Researcher: The target is glutathione peroxidase from Varanus komodoensis: MMRVVQKEDDFYSFKVVNIRGKLVSLDKYRGSVSLVVNVASECGYTDSHYKALQKLQRELGPYHFNVLAFPCNQFDQQEPNTNKEIETFARKTYQVTFPMFSKVAVKGTGAHPAFKYLTGENTVGTSAIQLRCN

The starting binder is a nanobody, numbered sequentially along its chain: QVQLVESGGGLVQAGGSLRLSCAASGFTSSIFATYWYRQAPGKEREWVAAINSRVDYTRYADSVKGRFTISRDNAKNTVYLQMNSLKPEDTAVYYCNVKALGRGGRTLRYWGQGTQVTVSA

Computed backbone of the complex, before any changes:
């Protein structure tokens, strides 16, 4: 008699769509520290956040660290652009080198399931921390 | 006293140009974004253009791209909308809308009273 053992899911167990529209696995970031950020182009903190995030990526990237940027429009509708426009703005204005993903819902019924492992609760062996624009 | 005053509207023939101004005064909060909206008679208010106060960022509705340019003068707390190649379909009341940072990072929103733009055929 054999039972299927359910593996405990975490943020890295999921696949997401990157900002260029390709499905990618988050598993490749497992074992590194991830700063998961919900970025927005029309937020009061846009400039300070992008500058600080790029500095962190430059300085910490060699040490198993990644900024993982997920644009989100659910915080005061501050990211109305298409994914192409978002990427263009970030890369041209701030010379972003960290991974960017397709715009995503992170709360409510349409939320990407990976984000429920980041909200409100400490997780064992935490290697991902979520930062939101507001 | 917080005020947003739009000006520069008027009557112009198709193909002509107008420059709208949105002058902000009395703000104790940090303005971070300014928007132009418009409302034609019998229609819902629609977004036209956006500009960030601190970074080189502008955004336009498809219907106005290439014809309208939004810009700012931070020393005067004023945002402009240069409208070129005007069409009768651009006829509307144009509204300025401002977002500012409030206490605790809350977004405060303010609207002006509008300026009429009329484009004759």
């Amino acid at each position: 008699m054999m039972r299927v053992v359910q593996k405990e899911d975490d943020f890295y167990s999921f696949k997401v769509v990157n900002i260029r529209g390709k499905l990618v696995s988050l598993d490749k970031y497992r074992g590194s520290v991830s700063l998961v950020v919900n970025v927005a182009s029309e937020c009061g903190y846009t400039d300070s956040h992008y500058k600080a995030l790029q500095k962190l990526q430059r300085e910490l990237g060699p040490y198993h660290f990644n900024v993982l940027a997920f644009p989100c429009n659910q915080f005061d509708q501050q990211e109305p652009n298409t994914n192409k426009e978002i990427e263009t703005f970030a890369r041209k204005t701030y010379q972003v080198t960290f991974p960017m993903f397709s715009k995503v819902a992170v709360k409510g019924t349409g939320a990407h399931p990976a984000f429920k492992y980041l909200t409100g609760e400490n997780t064992v062996g935490t290697s991902a921390i979520q930062l939101r624009c507001n | 006293q917080v005020q947003l005053v739009e000006s520069g509207g008027g009557l112009v023939q198709a193909g002509g140009s107008l420059r709208l101004s949105c002058a902000a005064s009395g703000f104790t909060s940090s303005i971070f974004a300014t928007y132009w909206y418009r409302q034609a008679p019998g229609k819902e208010r629609e977004w036209v253009a956006a500009i960030n106060s601190r970074v080189d960022y502008t955004r336009y509705a498809d219907s106005v791209k290439g014809r309208f340019t939004i810009s700012r003068d931070n020393a005067k707390n004023t945002v402009y909308l240069q409208m070129n190649s005007l069409k009768p379909e651009d006829t509307a009341v144009y509204y300025c809308n401002v977002k500012a940072l409030g206490r605790g990072g809350r977004t405060l929103r303010y609207w002006g009273q509008g300026t009429q733009v009329t484009v004759s055929a």

How does it sit?

Modeller: All structures and binding effects here are predicted, not measured. Binder residues Y35, Y57 and R59 converge on the target's loop residue E42, while F32 and L101 cover the stretch from E42 to Y45. V55 rests against the target's helical D47, and T107 and R109 reach its D76.

Researcher: What does N52S in CDR2 do?

Modeller: Computed binding goes down. N52 only grazes the target's S41, and the serine candidate has no reliable pose, so contacts don't explain the loss.

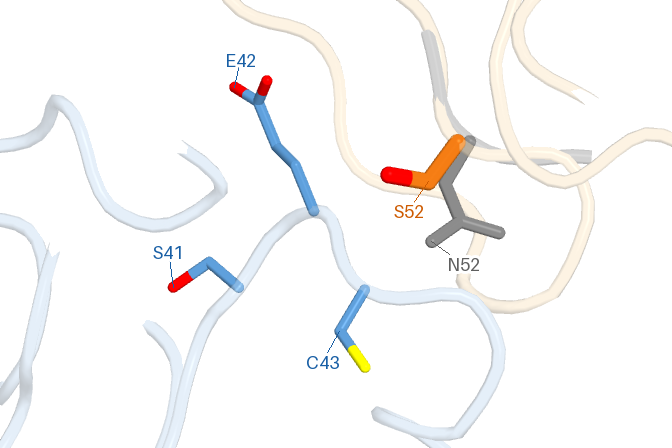
N52S overlaid on the earlier pose near target S41, E42 and C43, with old side chains gray, new ones orange and target residues blue. Dashes in these pictures mark polar contacts in a single prediction; the text goes by what most predictions agree on, which may be fewer bonds.

Researcher: What about V55A, D56P and T107K together?

Modeller: Predicted affinity decreases, and the pose is uncertain. V55 packed against target D47, D56 brushed F89 and T93, and T107 hydrogen-bonded to D76 and Q78. No single edit can be blamed.

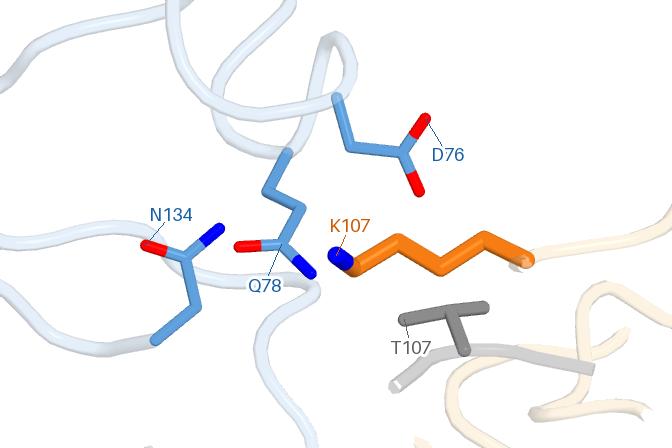
T107K beside target D76, Q78 and N134.

Researcher: And Y57R with R109N?

Modeller: Computed binding goes down, with no dependable pose. Y57 lay against target S41, E42 and F89 and hydrogen-bonded to E42 and N81, while R109 formed a salt bridge with D76. Losing either the ring or that charge pair could matter.

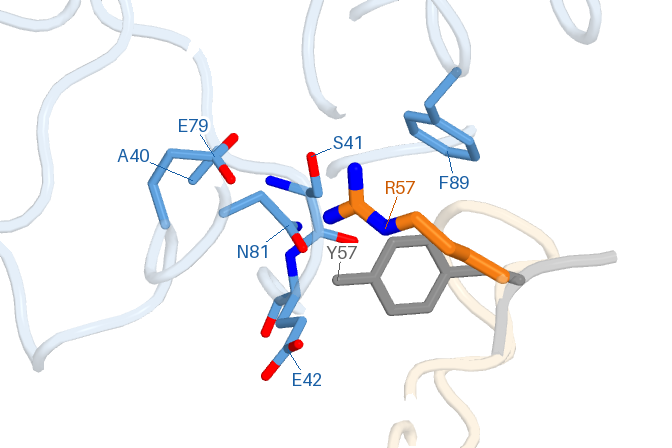
Y57R overlaid on the earlier pose near target E42, N81 and F89.

Researcher: How does V55A fare alone?

Modeller: Predicted affinity increases, making this the best design so far. Alanine gives up valine's packing on target D47, but the binder's R54 gains a hydrogen bond to target Y94. The smaller side chain may let CDR2 settle more comfortably.

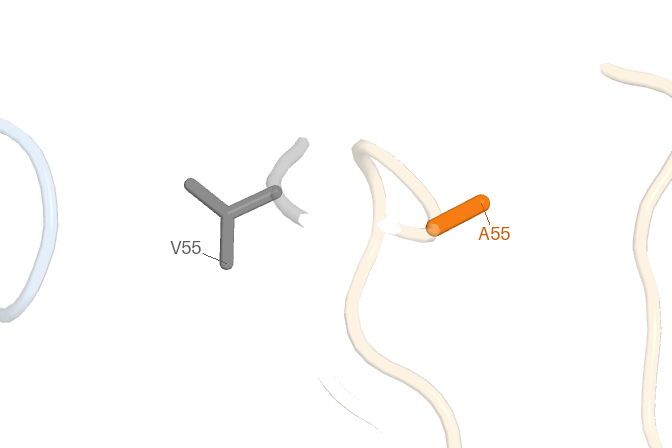
V55A with the old binder laid onto the new pose and no target residue close enough to draw.

Researcher: On that design, what do R54N, Y57W and L101I do?

Modeller: Computed binding goes down sharply, leaving no trustworthy pose. Asparagine cannot keep R54's salt bridge to target D47, tryptophan lacks Y57's hydroxyl, and isoleucine reshapes the side chain that covered target G44 and Y45. Any of these could contribute.

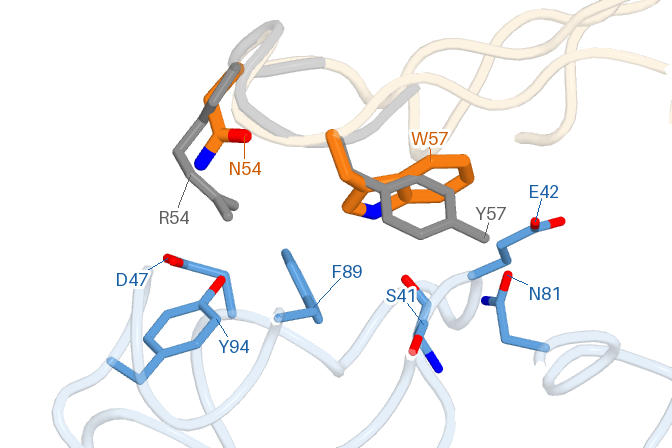
Y57W and R54N overlaid on the earlier pose near target E42, D47, F89 and Y94.

Researcher: What about L101Y by itself, in CDR3?

Modeller: There is a large decrease in predicted affinity. Leucine packed against target G44 and Y45, and the candidate has no convincing pose. This version of the binder may not accommodate the larger ring.

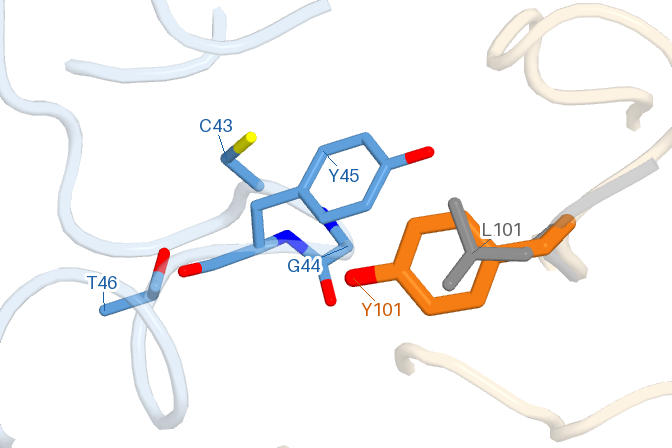
L101Y overlaid on the earlier pose near target G44 and Y45.

Researcher: And K99I, in the same loop?

Modeller: Computed binding goes down steeply, and the pose is unresolved. K99 only skims target D76, but a positive charge near that acid may matter more than the light contact suggests.

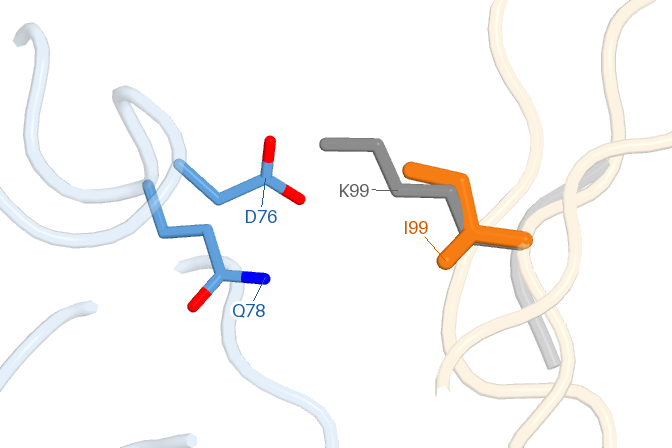
K99I overlaid on the earlier pose near target D76 and Q78.

Researcher: What if L101Y comes with T107K?

Modeller: Predicted affinity decreases greatly, again without a reliable pose. T107 now only brushes target D76 and Q78. Lysine could suit that acidic, polar patch, but it does not rescue Y101 here.

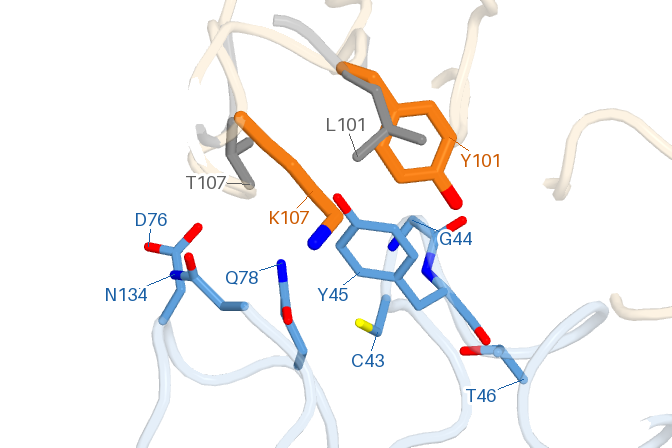
T107K and L101Y overlaid on the earlier pose near target G44, Y45, D76 and Q78.

Researcher: How about F32P and Y35F in CDR1, plus R59K?

Modeller: Computed binding goes down a long way, and no clear pose emerges. All three original residues touched target E42: F32 by packing, Y35 by a hydrogen bond and R59 by a salt bridge. The edits remove a ring, delete a hydroxyl and reshape a charged group, plausibly weakening that network.

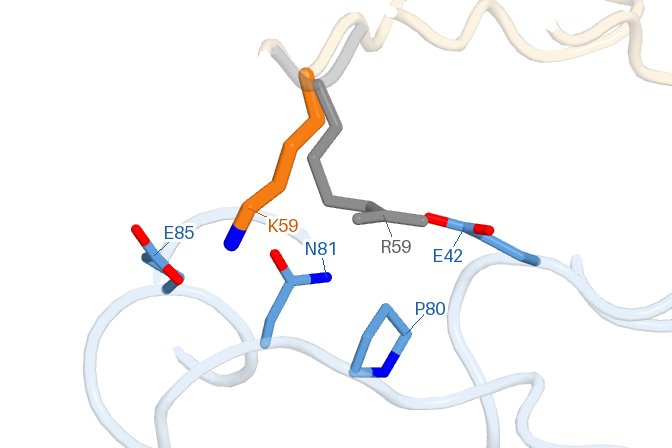
R59K overlaid on the earlier pose near target E42 and P80.

Researcher: What do Y57V and T107S give?

Modeller: A large decrease in predicted affinity, with the pose in doubt. Valine cannot reproduce Y57's hydrogen bonds to target E42 and N81. That seems a likelier cause than trimming the lightly engaged T107, though the edits aren't separated.

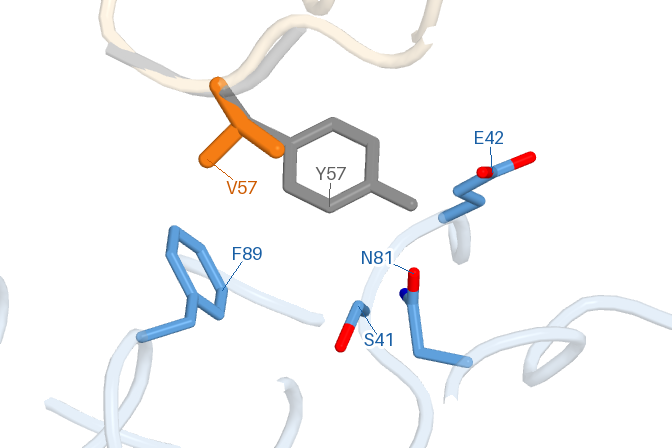
Y57V overlaid on the earlier pose near target E42, N81 and F89.

Researcher: And Y35K, Y57R and T107R?

Modeller: Computed binding goes down heavily, with no credible pose. The candidate adds positive charges facing target E42 and D76 but loses both tyrosines that bonded to E42. Opposite charge apparently cannot replace a well-fitted contact.

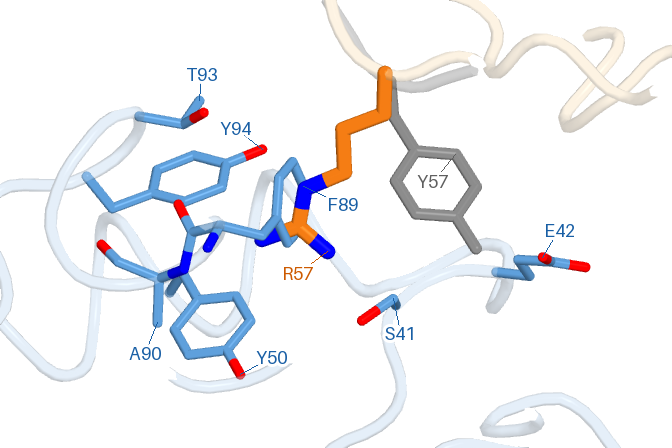
Y57R overlaid on the earlier pose near target E42, F89 and Y94.

Researcher: What about S29D and A33M in CDR1?

Modeller: Predicted affinity increases greatly, so this becomes the best design so far. Neither original residue had a steady contact, nor does D29, but M33 packs against target E42. Binder K99 gains a salt bridge to D76 and binder D56 packs on T93, while R54 loses its bond to Y94 and nears the target's like-charged K51. Methionine may fill a gap beside E42, although D29 could contribute indirectly.

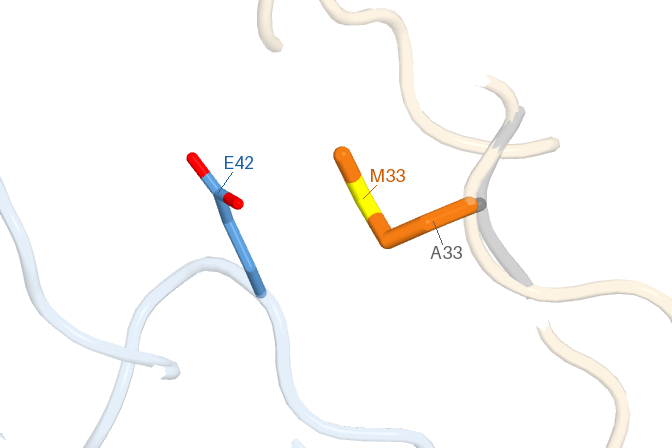
A33M beside target E42.

Researcher: From there, what do D56S and L101F do?

Modeller: Computed binding goes down. Phenylalanine covers target G44 as well as Y45, but S56 only grazes T93, and binder F32 loses its packing on E42. The losses seem to outweigh the added coverage.

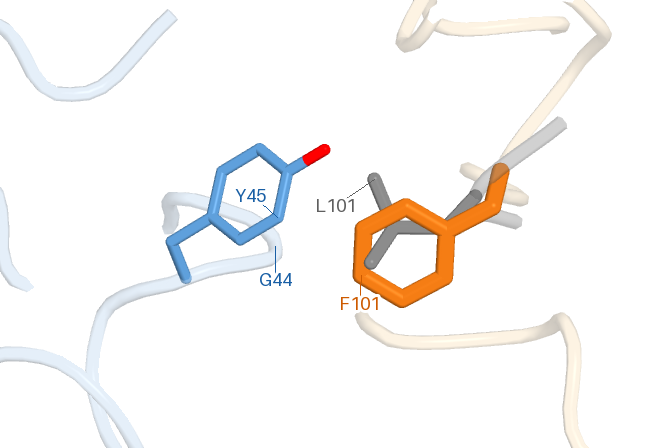
L101F beside target G44 and Y45.

Researcher: And M33F with L101F?

Modeller: Predicted affinity decreases sharply. F33 still touches target E42, and F101 covers G44 and Y45, but binder F32 again leaves E42 and binder D56 loses its packing on T93. A rigid ring may fit position 33 less well than flexible methionine, though neither edit is isolated.

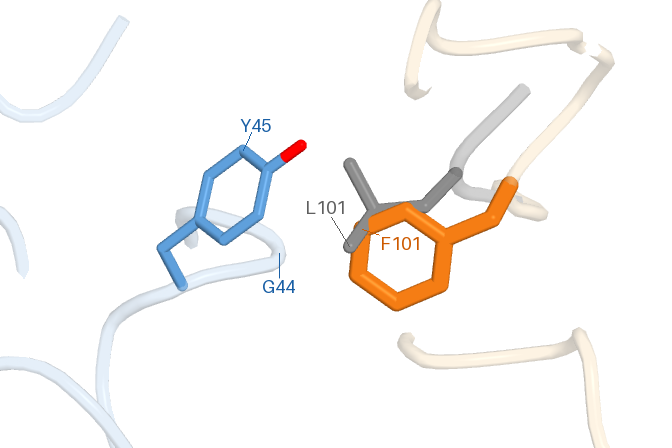
L101F, from the candidate with M33F, beside target G44 and Y45.

Researcher: What about D56P, L101Y and T107K?

Modeller: Computed binding goes up, and all three are kept. P56 maintains the packing on target T93. Y101 packs against G44, Y45 and N134 and hydrogen-bonds to the G44 backbone, which leucine and phenylalanine side chains cannot do. K107 goes beyond threonine's light touch, packing on D76 and N134 and bonding to Q78 and N134.

Binder N52 gains hydrogen bonds to the backbone of target S41 and C43. Binder R54 trades its D47 salt bridge for a bond to the G44 backbone and leaves K51. Y101 and K107 fared badly without D29, M33 and P56, so their value seems to depend on context.

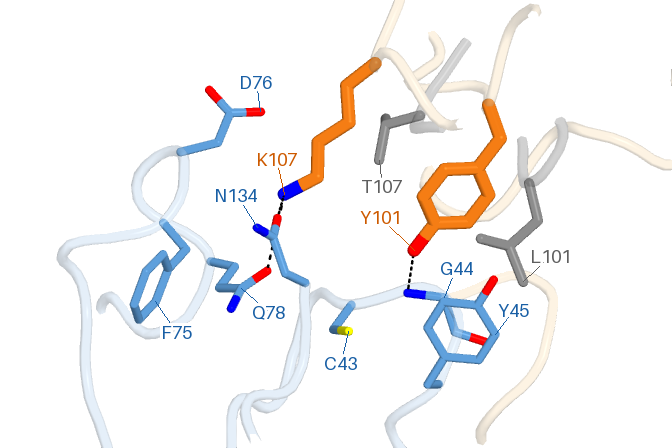
L101Y and T107K beside target G44, Y45, D76, Q78 and N134.

Researcher: Which design is best overall?

Modeller: That one, carrying S29D, A33M, V55A, D56P, L101Y and T107K. Its predicted affinity is far above the start's, and its interface is confidently modelled: QVQLVESGGGLVQAGGSLRLSCAASGFTDSIFMTYWYRQAPGKEREWVAAINSRAPYTRYADSVKGRFTISRDNAKNTVYLQMNSLKPEDTAVYYCNVKAYGRGGRKLRYWGQGTQVTVSA

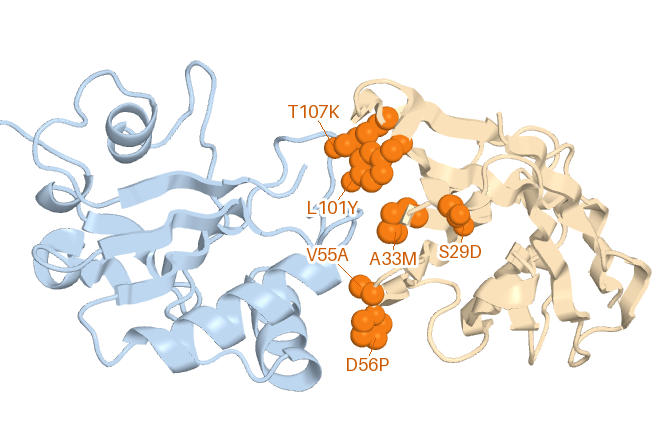
The final complex, with the target pale blue, the binder pale orange and side chains that differ from the start as orange spheres.

Researcher: So what does this target want from a binder?

Modeller: The predictions favor surrounding target E42 with tyrosine hydroxyls at binder positions 35 and 57, arginine at 59 and methionine at 33. Along the target's S41 to G44 backbone, they favor hydrogen-bonding side chains at N52, R54 and Y101, with F32 packing alongside. Lysines at 99 and 107 suit the target's D76 and Q78 patch, while compact A55 and P56 fit against its helices.

They disfavor serine at 52 and isoleucine at 99, and every candidate replacing Y35 or Y57, or placing phenylalanine at 101, fares worse, though always alongside other edits. Avoid adding Y101 and K107 in isolation from the rest: they are favored only together with D29, M33 and P56.